Reshaping a minibinder against flavodoxin

The target is flavodoxin: MKTLVVVYSRTGNTLSVAKRIANELDVDLEVIEDKTKRKGILGFLRSGYESVRKKVPAIVEPKHNPKDFDLVIIGTPIWAGGMSSPVRAYLLRFRGQFRHVAFFATSAGGGHDKALGEMAELAAAKPLAKVDISLNQLRSGNRVEPLRIFIEAIRSQKL

The starting binder has 64 residues: MSREERLRILRKSFAGYVAQNPGLTEERARRALVEAARVFFGPDAARDPALIDEAMEVYRRIRR

Predicted complex (target, then binder):
């Protein structure tokens, strides 16, 4: 099963999860590069503003085409209760071009099924698996059980 | 855009920032809100002290 992990990350938390998934599945990782300045206090506030207003920022054209993969695993930080605006741009850019998808999110508190559902709508594809991982789970250093379950759900797929 | 919608946006964006930056002082937080209001909603919003004060309640709630 040819698989790609695609991620946007502002502070590295979502990227660390993406790297772990890509390493455990032995697959490639692509980082979405957006063109918006997001450093500092104003950059952070702009990021939340864009998520609430469902903005579609300019992103650098991705290197990989989703049509070349059986599964694309897409990861986002949660900003102000929703998907990050660069991930929104990615999903819209390739809407209808995904064969199979899976989603992961990182959030302060978890429980973001609505955001994951919006990702499915934008991708025009139902995910094979989805997970929301809290920052506390990541920082504890403990085994991240929801992530293990997500990876095993992907490994058990027969595409 | 209504004042209530502006306040909602500021509160949602600001809560995450305050939670992730424990060293953020009240003075710096207020200056950031004023600048964000100016950039997102225009100078009239940045000069609305009631809007800024109400958004700052998020800072006080998280820091308690």
């Amino acid at each position: 099963m040819k698989t790609l992990v695609v991620v946007y990350s502002r502070t590295g938390n979502t990227l660390s999860v993406a790297k772990r998934i890509a390493n455990e599945l032995d697959v490639d990782l692509e980082v979405i590069e957006d063109k918006t300045k997001r450093k500092g206090i104003l950059g952070f506030l702009r990021s939340g503003y864009e998520s609430v207003r469902k903005k579609v920022p300019a992103i650098v054209e991705p290197k990989h085409n989703p049509k070349d993969f059986d599964l694309v695993i897409i990861g986002t930080p949660i900003w102000a209760g929703g998907m990050s605006s660069p991930v929104r741009a990615y999903l819209l850019r390739f809407r209808g071009q995904f064969r199979h998808v899976a989603f992961f999110a990182t959030s302060a508190g978890g429980g973001h099924d609505k955001a994951l559902g919006e990702m499915a709508e934008l991708a025009a594809a139902k995910p094979l698996a989805k997970v929301d991982i809290s920052l506390n789970q990541l920082r504890s250093g403990n085994r991240v059980e929801p992530l293990r379950i997500f990876i095993e759900a992907i490994r058990s797929q027969k595409l | 855009m209504s004042r209530e919608e502006r306040l909602r946006i500021l509160r949602k964006s600001f809560a995450g920032y305050v939670a992730q930056n424990p060293g953020l002082t009240e003075e710096r937080a207020r200056r950031a809100l004023v600048e964000a209001a100016r950039v997102f909603f225009g100078p009239d919003a940045a000069r609305d002290p009631a809007l800024i004060d109400e958004a700052m309640e998020v800072y006080r709630r998280i820091r308690r």

The site is a helical stretch of the target bearing I41, F44, L45, R46, Y49, V52 and R53, with A80 on a nearby loop. The binder meets it mainly through its first two helices. All structures here are computed, as is every verdict on whether a swap raises, lowers or preserves binding; nothing is measured. Each candidate makes swaps in the parent sequence, the best binder so far.

Is Q20→R + A32→S + E35→D + A36→V predicted to hurt or help binding? It hurts. In the parent sequence, A32 and A36 on helix 2 rest against target I41 and L45, while Q20 and E35 only graze the target. The candidate cannot be placed reliably. Added polarity or bulk may suit those alanine sites poorly, but no single swap can be blamed.

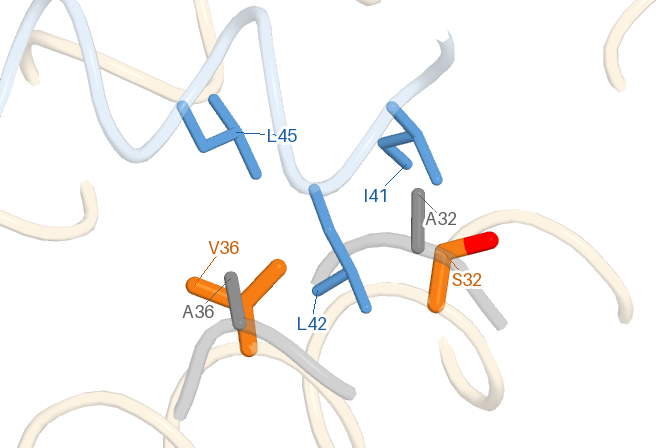
A36→V and A32→S near target I41, L42 and L45, with old side chains gray, new ones orange and target residues blue. The close-ups each come from a single predicted structure, whose polar contacts are dashed; the text counts only contacts that most of the models share.

What does S13→L + Q20→M + L24→A + F40→L do to predicted binding? It weakens it. Beforehand, binder S13 touches target L45, and binder F40 spans target L45, R46 and Y49; the other two positions make only glancing contact. With no dependable model of the new complex, the four effects cannot be separated.

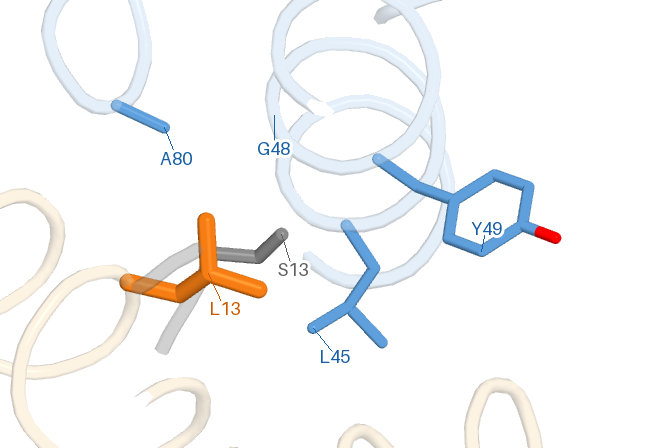
S13→L beside target L45, G48, Y49 and A80.

Is the V39→E candidate expected to bind worse than the parent sequence? No, far better, and the swap is kept. The valine on helix 2 hardly reaches target R46, whereas glutamate forms a salt bridge with it. A longer, negatively charged side chain is a natural partner for arginine, which probably explains the gain.

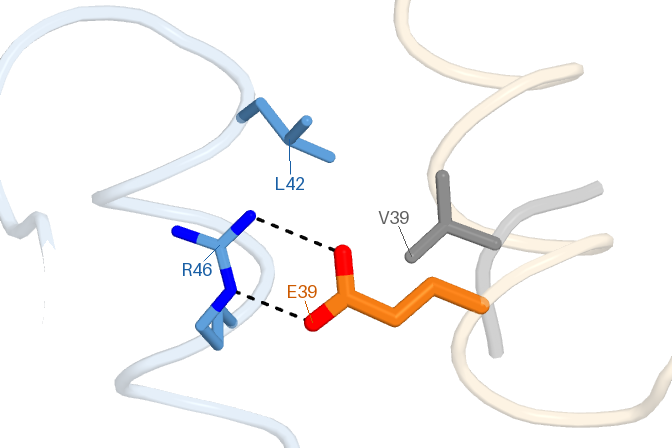
V39→E with target L42 and R46.

Does F40→L weaken or strengthen modelled binding? It weakens it. Leucine on helix 2 still meets target L45, R46 and Y49, but the hydrogen bond from this position's backbone to target Y49 disappears, as does the contact of binder S13 with target F44. The broad aromatic ring seems to seat the helix better.

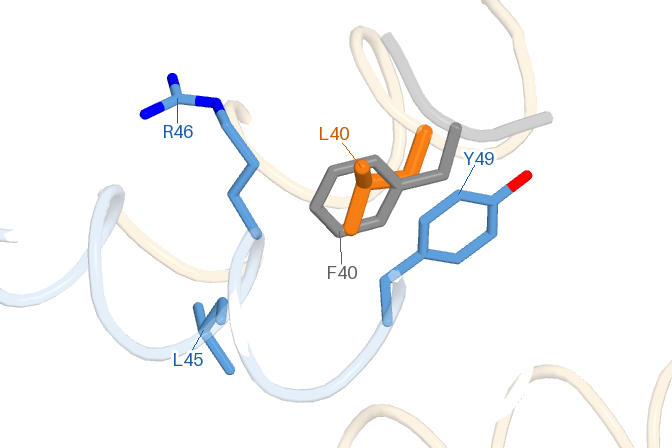
F40→L among target L45, R46 and Y49.

Which is predicted to bind more tightly, the I9→Q candidate or the parent sequence? The parent sequence, by a wide margin. Isoleucine on helix 1 lies against target Y49 and V52, and glutamine retains only V52. A polar amide is probably a poor cover for this hydrophobic patch.

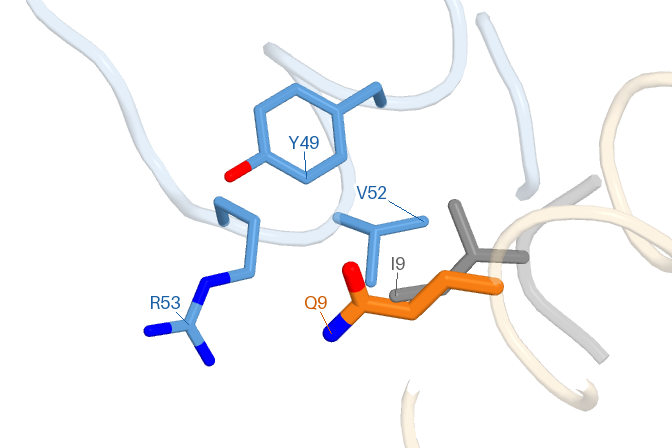
I9→Q near target Y49, V52 and R53.

Does L24→S hurt or help computed binding? It hurts. This loop leucine leans on target I41, while serine makes no lasting contact. Helix 1 also shifts its contacts, gaining some, including a hydrogen bond from binder S13 to the backbone of target Y49, and losing others, including binder F14 against target I41. Reduced cover over I41 is a plausible cause.

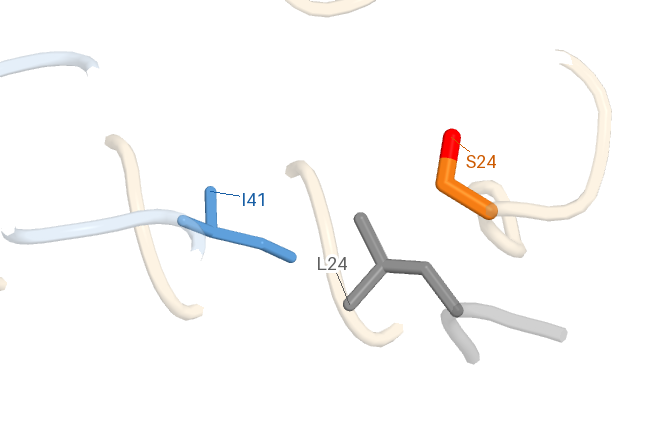
L24→S beside target I41.

What is S13→L expected to do to binding? It strengthens it, and joins E39 in the parent sequence. Serine on helix 1 touches target F44 and L45; leucine reaches L45, G48 and Y49. Glycine has no side chain, so target G48 probably leaves a hollow that leucine fills. The gain comes although binder F14 and Y17 lose contacts around target G40 and I41. This swap also appeared in an earlier losing group, showing how a combination can hide a useful change.

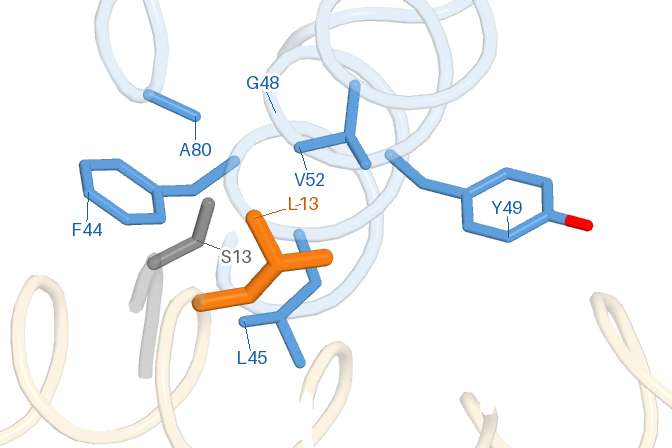
S13→L with target F44, L45, G48 and Y49.

Is the L13→M candidate predicted to bind worse than the parent sequence? Yes, far worse. Methionine touches the same target L45, G48 and Y49, so its own contacts do not explain the drop. Elsewhere, binder K12 moves from target A80 to V52 and binder M1 leaves target R53, among other shifts. Perhaps branched leucine fits more snugly than flexible methionine.

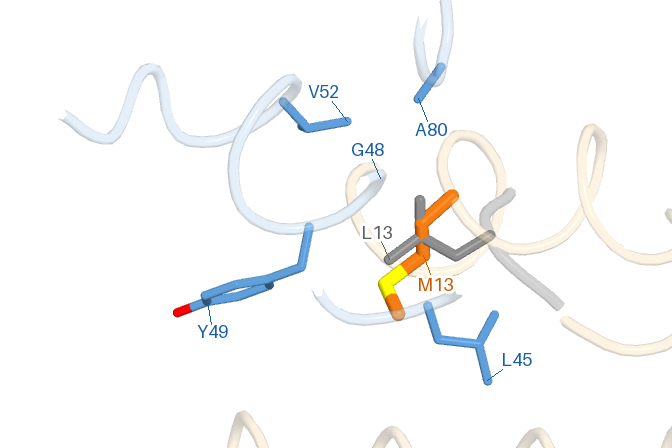
L13→M against target L45, G48 and Y49.

Does E54→Q weaken or strengthen predicted binding? Neither; it holds steady, and the parent sequence stands. Position 54 lies on binder helix 4, where neither side chain keeps contact with the target, so its charge appears to matter little.

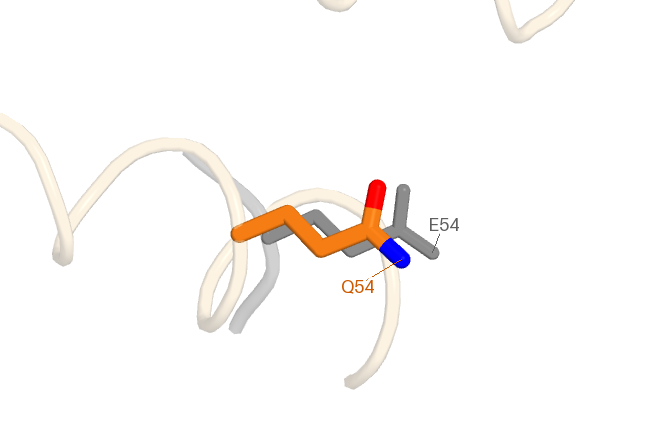
E54→Q, with no target residue near enough to draw.

Which has the tighter modelled binding, the I9→L + G16→N + L24→V + L51→F candidate or the parent sequence? The candidate, and all four swaps carry forward. Binder L9 keeps the contacts with target Y49 and V52, and N16 on helix 1 settles against target F44, which glycine scarcely reached. Binder V24 skims target I41 as leucine did, and position 51 on helix 4 stays off the interface. Binder E35 also gains contact with target L42. The added packing may be responsible, but no swap is tested alone.

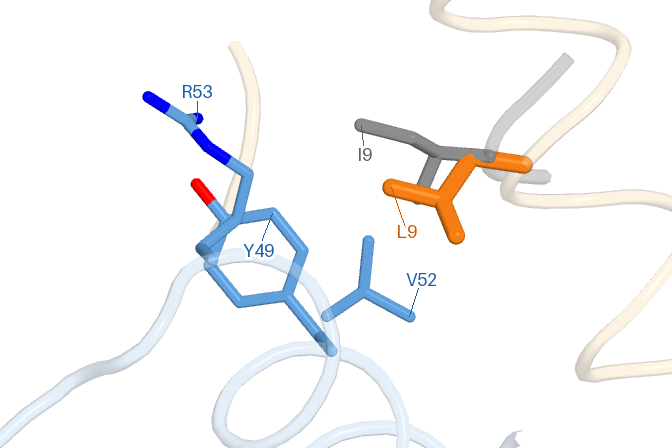
I9→L near target Y49, V52 and R53.

Is F14→W + Y17→W + A32→Q + E39→D expected to hurt or help binding? It hurts greatly. In the parent sequence, F14 brushes target L45, Y17 covers target I41 and F44, A32 meets target I41, and E39 pairs with target R46. The candidate has no trustworthy placement. Three larger side chains might crowd the interface, and aspartate might be too short for the salt bridge.

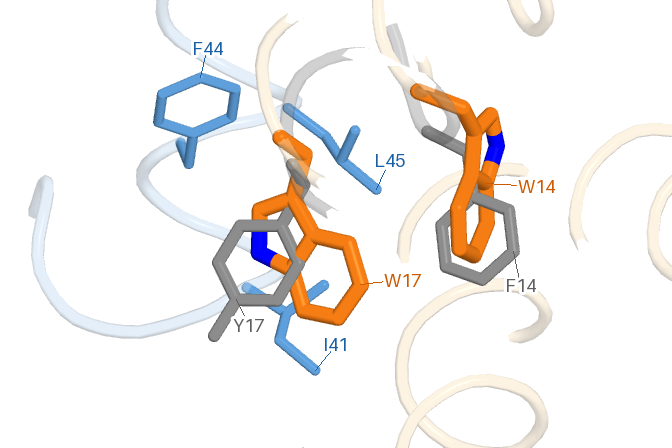
Y17→W and F14→W by target I41, F44 and L45.

What does M1→L + L9→M + L13→A + F40→Q do to computed binding? It weakens it sharply. Binder M1 ordinarily touches target R53, while the other three positions surround target Y49. The new arrangement is uncertain, but shrinking position 13 and making position 40 polar would plausibly strip away much of the hydrophobic packing.

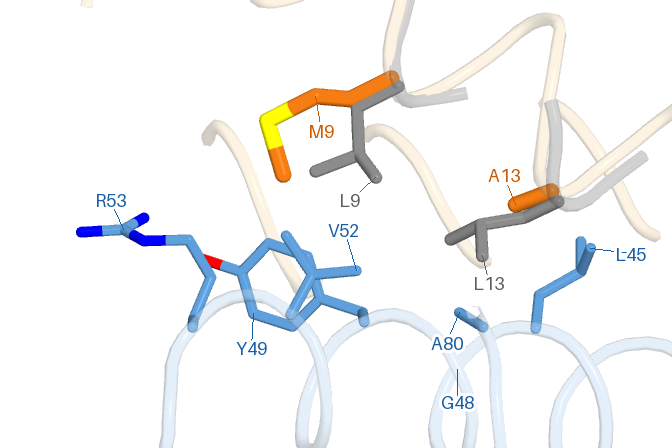
L13→A and L9→M, laid onto the earlier design's pose, near target L45, G48, Y49 and V52.

Is the K12→Y candidate predicted to bind worse than the parent sequence? No, they are comparable, and K12 stays. Tyrosine on helix 1 lies against target A80, which lysine now only grazes. Extra contact with this loop seems to bring little.

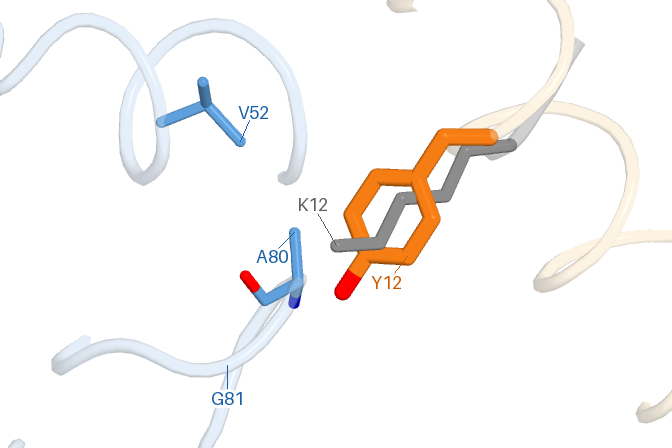
K12→Y near target V52, A80 and G81.

Does L13→F + R28→S + E35→I + F41→K weaken or strengthen modelled binding? It weakens it severely, and the binder docks differently. Binder position 13 leaves target L45, G48 and Y49 for A108. On helix 2, position 28 loses target I41, position 35 trades target L42 for L135, and position 41 goes from skimming target Y49 to touching T11. Phenylalanine may be too large at 13, though the group leaves that unproven.

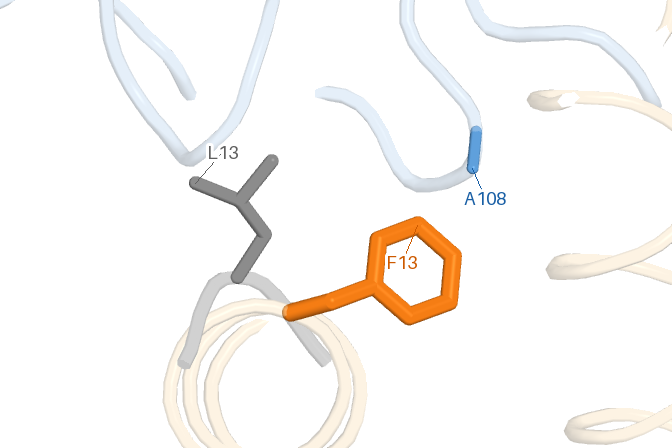
L13→F beside target A108, with the old binder laid onto the new pose.

Which is expected to bind more tightly, the E39→Q candidate or the parent sequence? The parent sequence. Glutamine touches target L42 and hydrogen-bonds to target R46, but the salt bridge is gone. Since the two side chains are nearly the same size, the negative charge itself appears to matter.

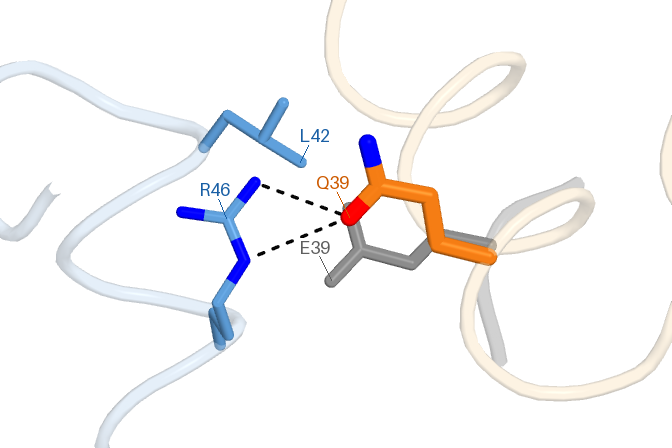
E39→Q with target L42 and R46.

Does K12→Y + L13→F + A29→F + F40→L hurt or help predicted binding? It hurts badly, and no reliable complex emerges. In the parent sequence, K12 is marginal at target A80 and A29 on helix 2 has no steady partner, but L13 and F40 both engage target L45 and Y49. Disturbing that pair is the likeliest cause, given that F40→L alone was costly earlier and K12→Y alone was neutral.

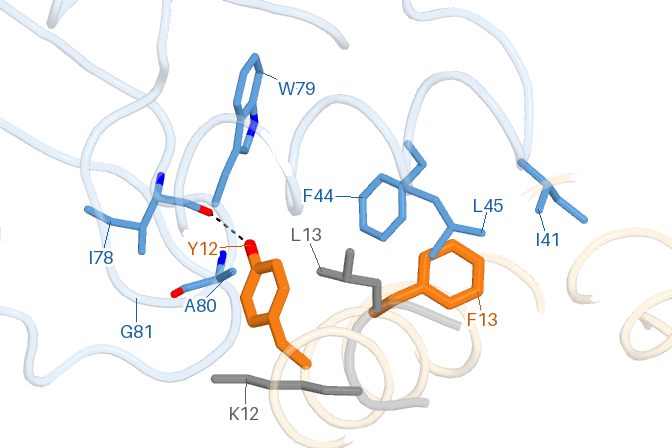
L13→F and K12→Y with target F44, L45, W79 and A80.

The best design combines I9→L + S13→L + G16→N + L24→V + V39→E + L51→F, and is predicted to bind far better than the start, with a confidently modelled interface. Its sequence is: MSREERLRLLRKLFANYVAQNPGVTEERARRALVEAAREFFGPDAARDPAFIDEAMEVYRRIRR

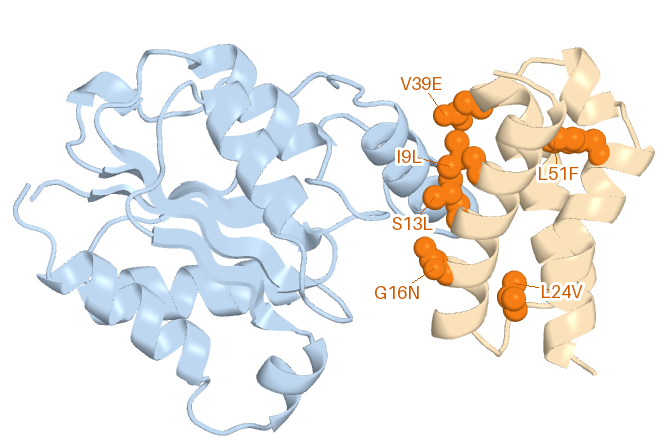
The whole final complex, with the target pale blue, the binder pale orange and side chains that differ from the start as orange spheres.

Against this target, the predictions favor close hydrophobic packing with one well-placed charge. Binder position 9 suits leucine or isoleucine against target Y49 and V52, and position 13 suits leucine over target L45, G48 and Y49. Position 40 favors phenylalanine across target L45, R46 and Y49, and position 39 favors glutamate opposite target R46. Around them, binder N16, Y17, Q20, R28, A32 and E35 cover target I41, L42 and F44, though their separate contributions are untested.

The predictions argue against glutamine at binder position 9, serine at 24, methionine at 13, leucine at 40 and a neutral residue at 39. Alanine and phenylalanine at 13 are suspect too, but appear only in combinations. Adding tyrosine at 12 or removing the charge at 54 offers no expected gain.